# Reviewing a minibinder interface on an XdhC-CoxI domain-containing protein

The target is an XdhC-CoxI domain-containing protein from Chloroflexota, or possibly one domain of it. The site spans one face of a helix and the neighbouring strands, where hydrophobic side chains lie among polar and charged ones.

Target sequence: MGKLYEEFRDRIEQERGIAIATVVRGAAHVGTKLLIYPDASSQGTLGSPQLDQQVIGDAMRAIWSGVASTHTYNLEPDSQAIEVFIEGFPHRQN

Starting minibinder, 89 residues: MRNFKGLSPEERQREVARDHVILLFLQQTSGVSPEIIRLYVEILLLLENLKSPKAEIRDKMNEFIEVLKKEGQEEYAETMRKILEKFEQ

The predicted pose of the binder on its target:
Amino acid sequence: MGKLYEEFRDRIEQERGIAIATVVRGAAHVGTKLLIYPDASSQGTLGSPQLDQQVIGDAMRAIWSGVASTHTYNLEPDSQAIEVFIEGFPHRQN
Amino acid sequence: MRNFKGLSPEERQREVARDHVILLFLQQTSGVSPEIIRLYVEILLLLENLKSPKAEIRDKMNEFIEVLKKEGQEEYAETMRKILEKFEQ
């Protein structure tokens, strides 16, 4: 059982807000995952700090909206665009 | 499980399925093929959209199961089959 699995499960059960980002296309890091929290902290990496930073911003909005979508990132001129699937799970009061 | 207060039975069913599919995906520790990732994304988008027909979701989940089997992921394929079984209840 992976660390990301347990963290996601625990956060969902507590309804404290989380997003998951998954690289779906582009560079060599297809399938790589990042967990994002409402305070902008994160667990894991998508393969570069620049990608992680941009994705965290979009992921925080996804936590707020609760909507899943695919985002496209162009990190460098002449590099292949990277597609990231972002899923948000809003905080709820119990 | 998450608190589903205010959701219809169908909305709950889709949210439960979505949670389990995500947990299945997060359990995969080996390399994940592009085909598996595409199907994962498609299933989650279908589950989120209440206008998506249940039959389309079922067909896509069955496709996911078959690809998992083809790639030697029998344990994950069986887990996905159980998720589909509950989704259709």

All structures and binding effects here are computed rather than measured, so they may be mistaken.

The binder's first helix rests against Tyr5, Phe8 and Arg9 on the target's helix and reaches Thr22, Lys33 and Phe89 on its strands. The binder's second helix covers target Val24 and Phe85. Each mutant is made from, and compared with, the best design so far, called the incumbent.

## The strand surface around target Thr22 and Phe85

The first mutant is Phe25→Leu + Val41→Lys. Binder Phe25, in the first helix, lies against target Thr22 and Lys33, while Val41, in the second, sits on target Phe85. The pair is predicted to impair binding. No reliable bound arrangement emerges. Placing a charge against an aromatic ring may be costly, but the two mutations cannot be separated.

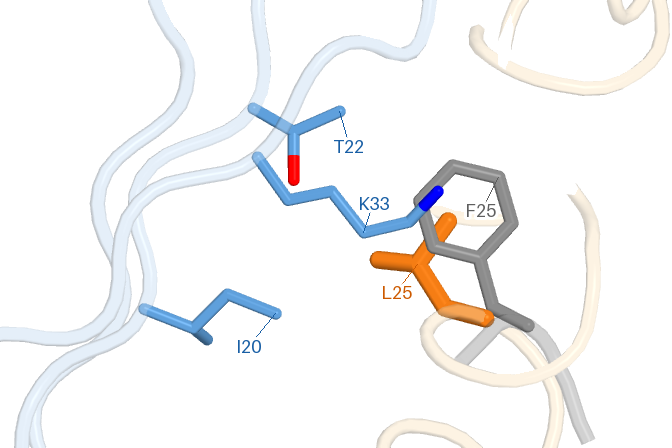
Phe25→Leu near target Ile20, Thr22 and Lys33, with the old side chain gray, the new one orange and target residues blue. Dashes in these pictures mark polar contacts in a single prediction; the text follows the consensus of the predictions, so the two can differ.

Ile37→Met + Leu44→Val alters the second helix, where Ile37 touches target Val24, Val30 and Gly31, and Leu44 touches target Phe85. The prediction is about level, so the starting design stays. Met37 trades Gly31 for target Thr22, and Val44 still reaches Phe85. Binder Glu15 gains a salt bridge to target Arg92, while binder Asn3 loses its backbone hydrogen bond to target Glu15. These exchanges may simply balance.

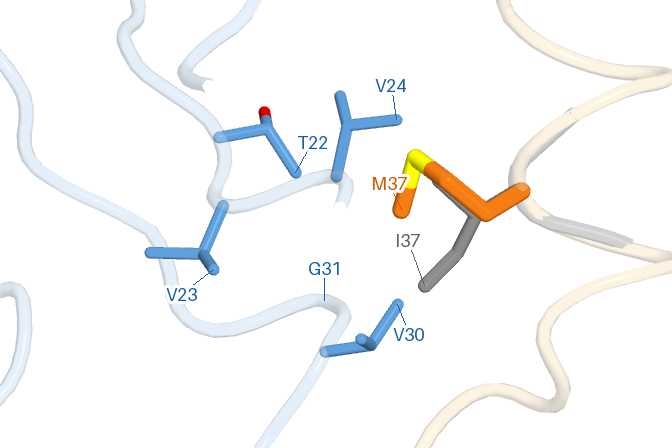
Ile37→Met beside target Thr22, Val23, Val24, Val30 and Gly31.

Phe25→Asn replaces the ring lying on target Thr22 and Lys33 with a small amide. This mutant comes out ahead in the prediction and becomes the incumbent. Asn25 still leans on Lys33 and also hydrogen bonds to it, suggesting that a polar side chain suits these polar neighbours better than a ring does.

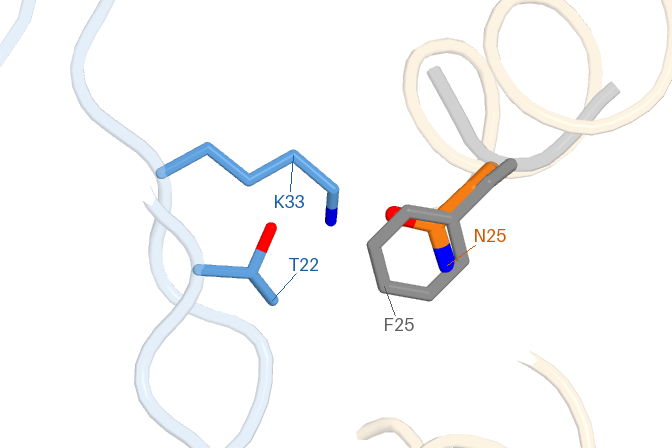
Phe25→Asn beside target Thr22 and Lys33.

Val41→Trp enlarges a second-helix contact with target Phe85. It is predicted to impair binding severely, and the binder cannot be placed with confidence. The indole is probably too large for the space that valine fills.

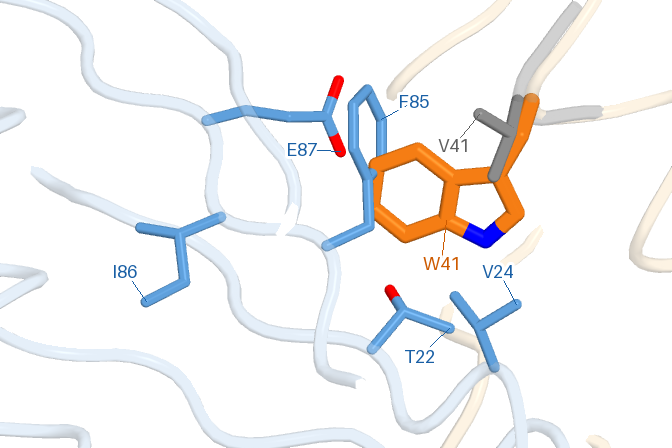
Val41→Trp, overlaid on the incumbent's pose, with target Thr22, Val24, Phe85, Ile86 and Glu87.

## The first helix against target Phe8 and Phe89

Asn3→Tyr + Leu26→Met changes a loop residue that has a backbone hydrogen bond to target Glu15, and a first-helix residue nestled among target Tyr5, Phe8, Ile20 and Lys33. The mutant falls far behind in the prediction. Tyr3 finds no lasting contact, whereas Met26 adds target Leu4 and Leu35. Target Lys33 gains a backbone hydrogen bond with binder Gln28 and loses its bond to binder Asn25. Tyrosine may be the liability, though it is not tested alone, and the Asn3 bond disappears in the Ile37→Met + Leu44→Val mutant without a net penalty.

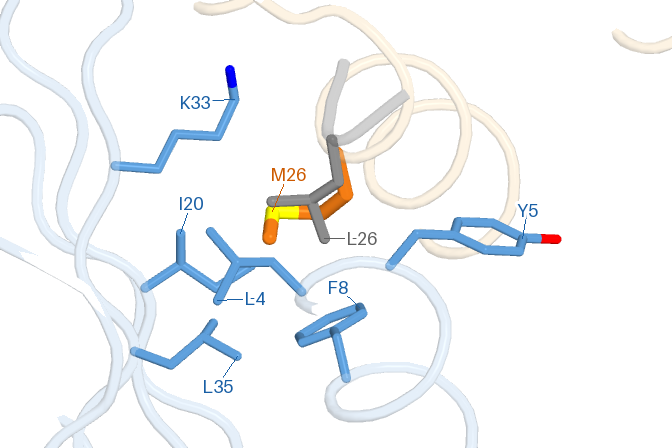
Leu26→Met among target Leu4, Tyr5, Phe8, Ile20, Lys33 and Leu35.

Ile22→Leu moves the branch point of a first-helix side chain that touches target Phe8, Glu87 and Phe89. Predicted binding is impaired. Leu22 keeps both rings but leaves Glu87, the bond from Asn25 to target Lys33 is lost, and binder Ile37 picks up target Thr22. Branching close to the backbone may fit this spot better.

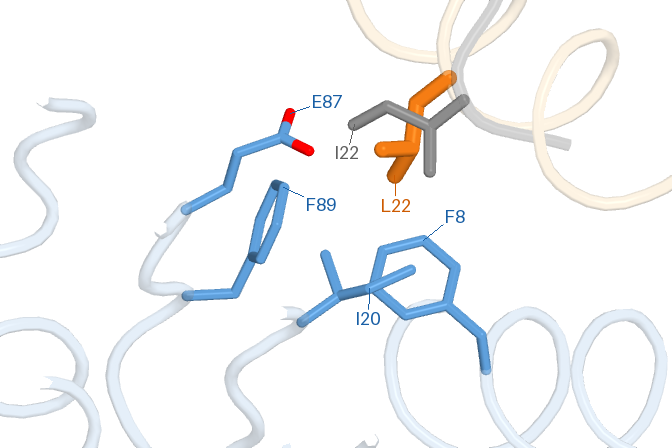
Ile22→Leu with target Phe8, Ile20, Glu87 and Phe89.

One helical turn earlier, Arg18→Gln shortens and neutralises the side chain lying on target Phe89. It comes out far behind in the prediction, with no dependable pose. Arginine's reach over the ring probably matters, as may its positive charge near target Glu87.

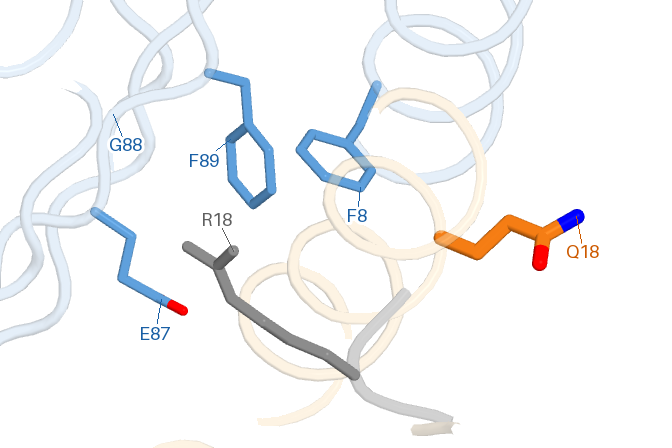
Arg18→Gln, overlaid on the incumbent's pose, with target Phe8, Glu87, Gly88 and Phe89.

Arg18→Asn puts a still shorter amide at the same contact with target Phe89. This is predicted to impair binding greatly, again leaving the complex uncertain. Together the two mutants suggest that polarity alone cannot stand in for a long, charged side chain.

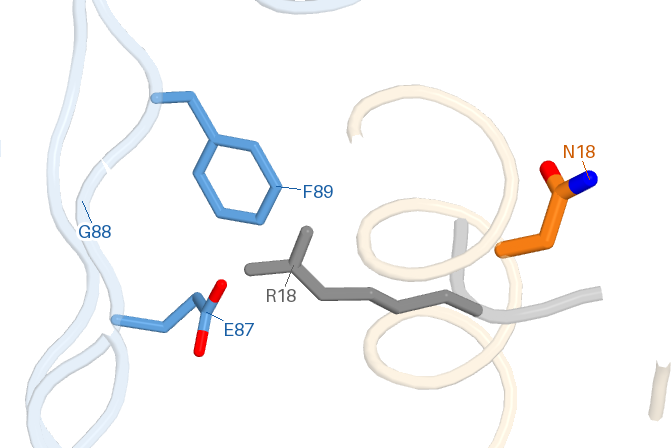
Arg18→Asn near target Glu87, Gly88 and Phe89.

Leu23→Phe sets a ring where the first helix meets target Tyr5, Phe8 and Arg9. Predicted binding is essentially unchanged, and leucine stays. Phe23 keeps those contacts and adds target Ile12, while Asn25 loses its bond to target Lys33. The position seems to accept extra hydrophobic bulk without rewarding it.

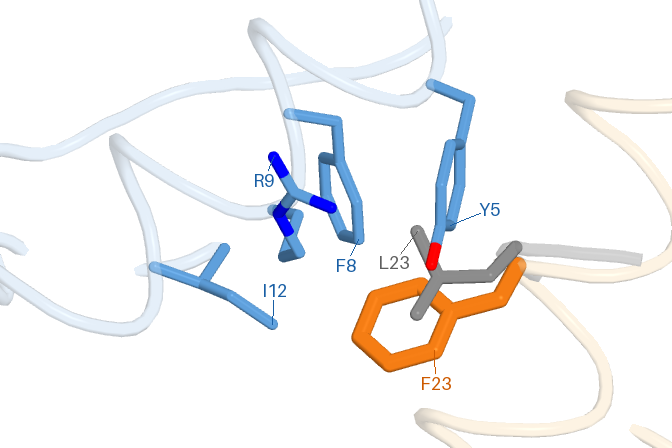
Leu23→Phe against target Tyr5, Phe8, Arg9 and Ile12.

## The second helix along target Phe85 and Ala68

Leu45→Phe makes the same substitution at a binder residue resting on target Phe85. Here the mutant lands far behind in the prediction. With no trustworthy pose there are no new contacts to read, but a rigid ring may crowd the helix away from the strands.

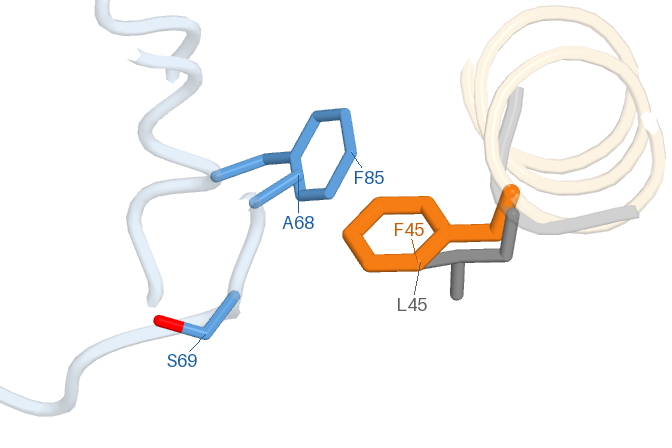
Leu45→Phe, overlaid on the incumbent's pose, with target Ala68, Ser69 and Phe85.

Arg18→Gln + Glu48→Phe replaces both the arginine on target Phe89 and a second-helix glutamate that only grazes target Gly66, Val67 and Ala68. The combination is predicted to impair binding sharply and yields no convincing complex. Arg18→Gln does as much alone, so this says little about Phe48 except that it offers no rescue.

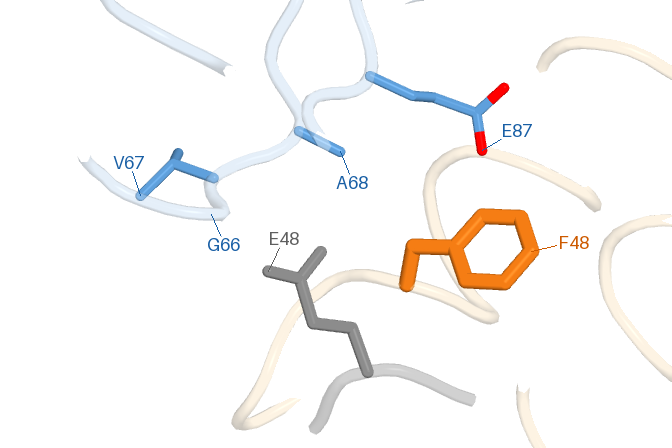
Glu48→Phe near target Gly66, Val67, Ala68 and Glu87.

Leu44→Ser exchanges a hydrophobic contact with target Phe85 for a small hydroxyl side chain. The prediction puts it far behind, without a settled binding mode. Since valine is tolerated here in a double mutant, serine probably leaves too little nonpolar surface against the ring.

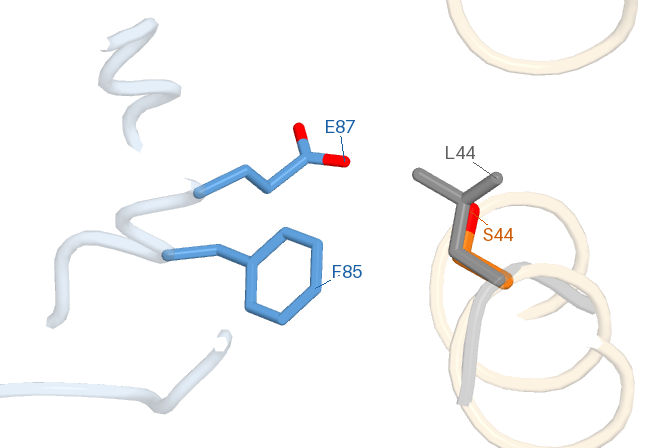
Leu44→Ser, overlaid on the incumbent's pose, with target Phe85 and Glu87.

## The binder loop beside target Lys33

Gln28→Met lies just past the first helix, where glutamine makes only glancing contact with target Lys33. It is predicted to improve binding greatly and joins Asn25 in the incumbent. Met28 forms a backbone hydrogen bond with Lys33, Asn25 switches its hydrogen bond from Lys33 to target Thr22, and binder Pro34 meets target Val30. Binder Arg2 and Ile22 lose contact with target Phe89 and Glu87, respectively. Because the new bond at position 28 involves backbone, methionine may act indirectly by changing how the loop settles.

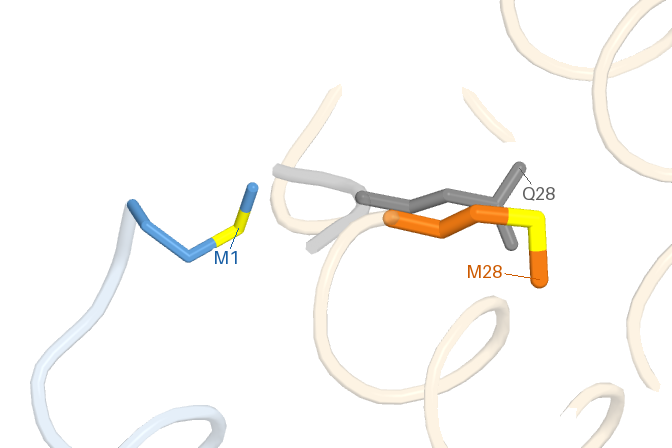
Gln28→Met shown with target Met1.

## Both helices across the aromatic patches and their rim

Ile22→Val + Leu44→Thr trims two binder side chains, the first on target Phe8 and Phe89, the second on target Phe85. The pair comes out ahead in the prediction, and both are carried forward. Val22 keeps both rings and adds target Ile20, Thr44 holds Phe85, and binder Arg18 gains a salt bridge to target Glu87. Threonine has a methyl group that serine lacks, which may preserve the packing, but neither mutation can be credited alone.

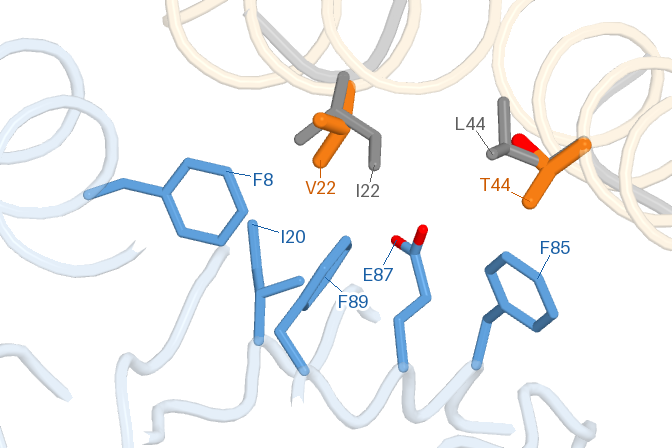
Ile22→Val + Leu44→Thr with target Phe8, Ile20, Phe85, Glu87 and Phe89.

In Leu26→Met + Glu48→Lys, the outgoing leucine touches target Tyr5, Phe8 and Ile20, and the glutamate just brushes target Gly66 and Ala68. Binding is predicted to improve, making this the incumbent. Met26 extends to target Leu4 and Leu35, while Lys48 lies along Ala68 and hydrogen bonds to the Gly66 backbone. Binder Arg2 gains contact with target Glu15, and Val22 loses target Ile20. Longer reach may help at either position. Met26 makes similar contacts when paired with Tyr3, which points toward tyrosine as that mutant's problem, although the backgrounds differ.

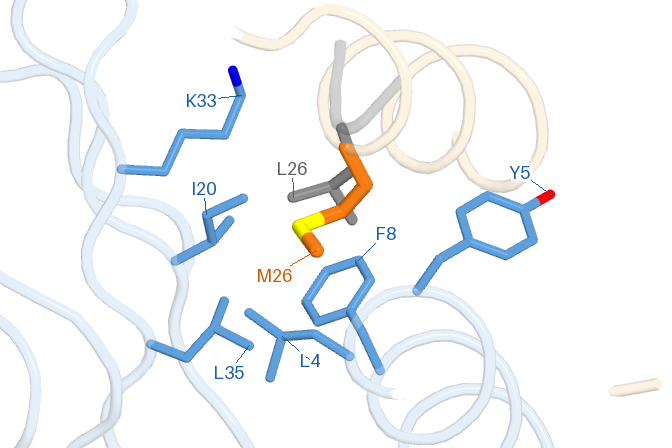
Leu26→Met surrounded by target Leu4, Tyr5, Phe8, Ile20, Lys33 and Leu35.

Val22→Leu lengthens the side chain against target Phe8 and Phe89. The mutant comes out behind in the prediction, so valine stays. Leu22 touches the same rings, and the contacts do not explain the difference. Leucine trails both isoleucine and valine, consistent with a preference for β-branching, where the side chain forks next to the backbone.

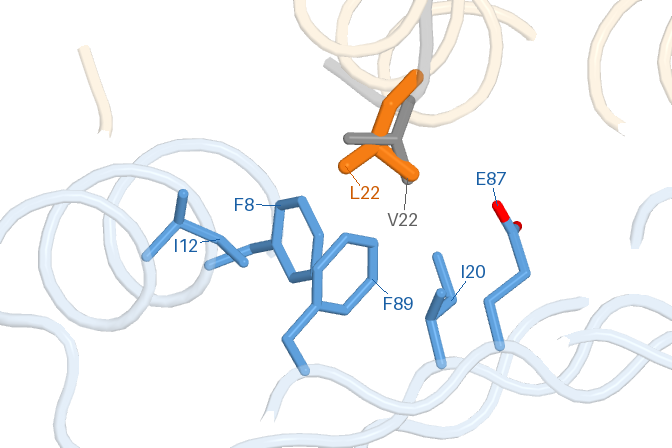
Val22→Leu with target Phe8, Ile12, Ile20, Glu87 and Phe89.

## The interface as a whole

The best design carries Ile22→Val + Phe25→Asn + Leu26→Met + Gln28→Met + Leu44→Thr + Glu48→Lys. It comes out far ahead of the start in the prediction, with a confidently modelled interface.

Its sequence: MRNFKGLSPEERQREVARDHVVLLNMQMTSGVSPEIIRLYVEITLLLKNLKSPKAEIRDKMNEFIEVLKKEGQEEYAETMRKILEKFEQ

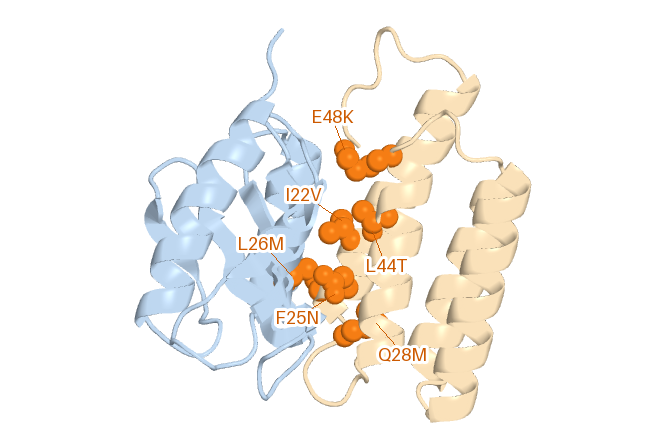
The whole complex, with the target pale blue, the binder pale orange and side chains that differ from the start as orange spheres.

The predictions favor a binder that covers the target's aromatic residues with well-fitted aliphatic side chains. On the first helix, that means a β-branched residue at 22 against target Phe8 and Phe89, and hydrophobic residues at 23 and 26 against target Tyr5 and Phe8. Arg18 is worth keeping, as it lies on target Phe89 and pairs with target Glu87. On the second helix, Val41, Thr44 and Leu45 surround target Phe85 together with the unvaried Tyr40, while Ile37 covers target Val24 and Val30.

At the rim, the predictions favor a small polar residue at binder position 25, beside target Thr22 and Lys33, and methionine at 28. Each is supported by a single mutation, whereas Val22, Met26, Thr44 and Lys48, which reaches the backbone of target Gly66, all enter in pairs. The predictions disfavor neutral amides at 18, leucine at 22, aromatic bulk at 41 or 45, and serine at 44. Tyr3 and Lys41 are also suspect, though only from double mutants.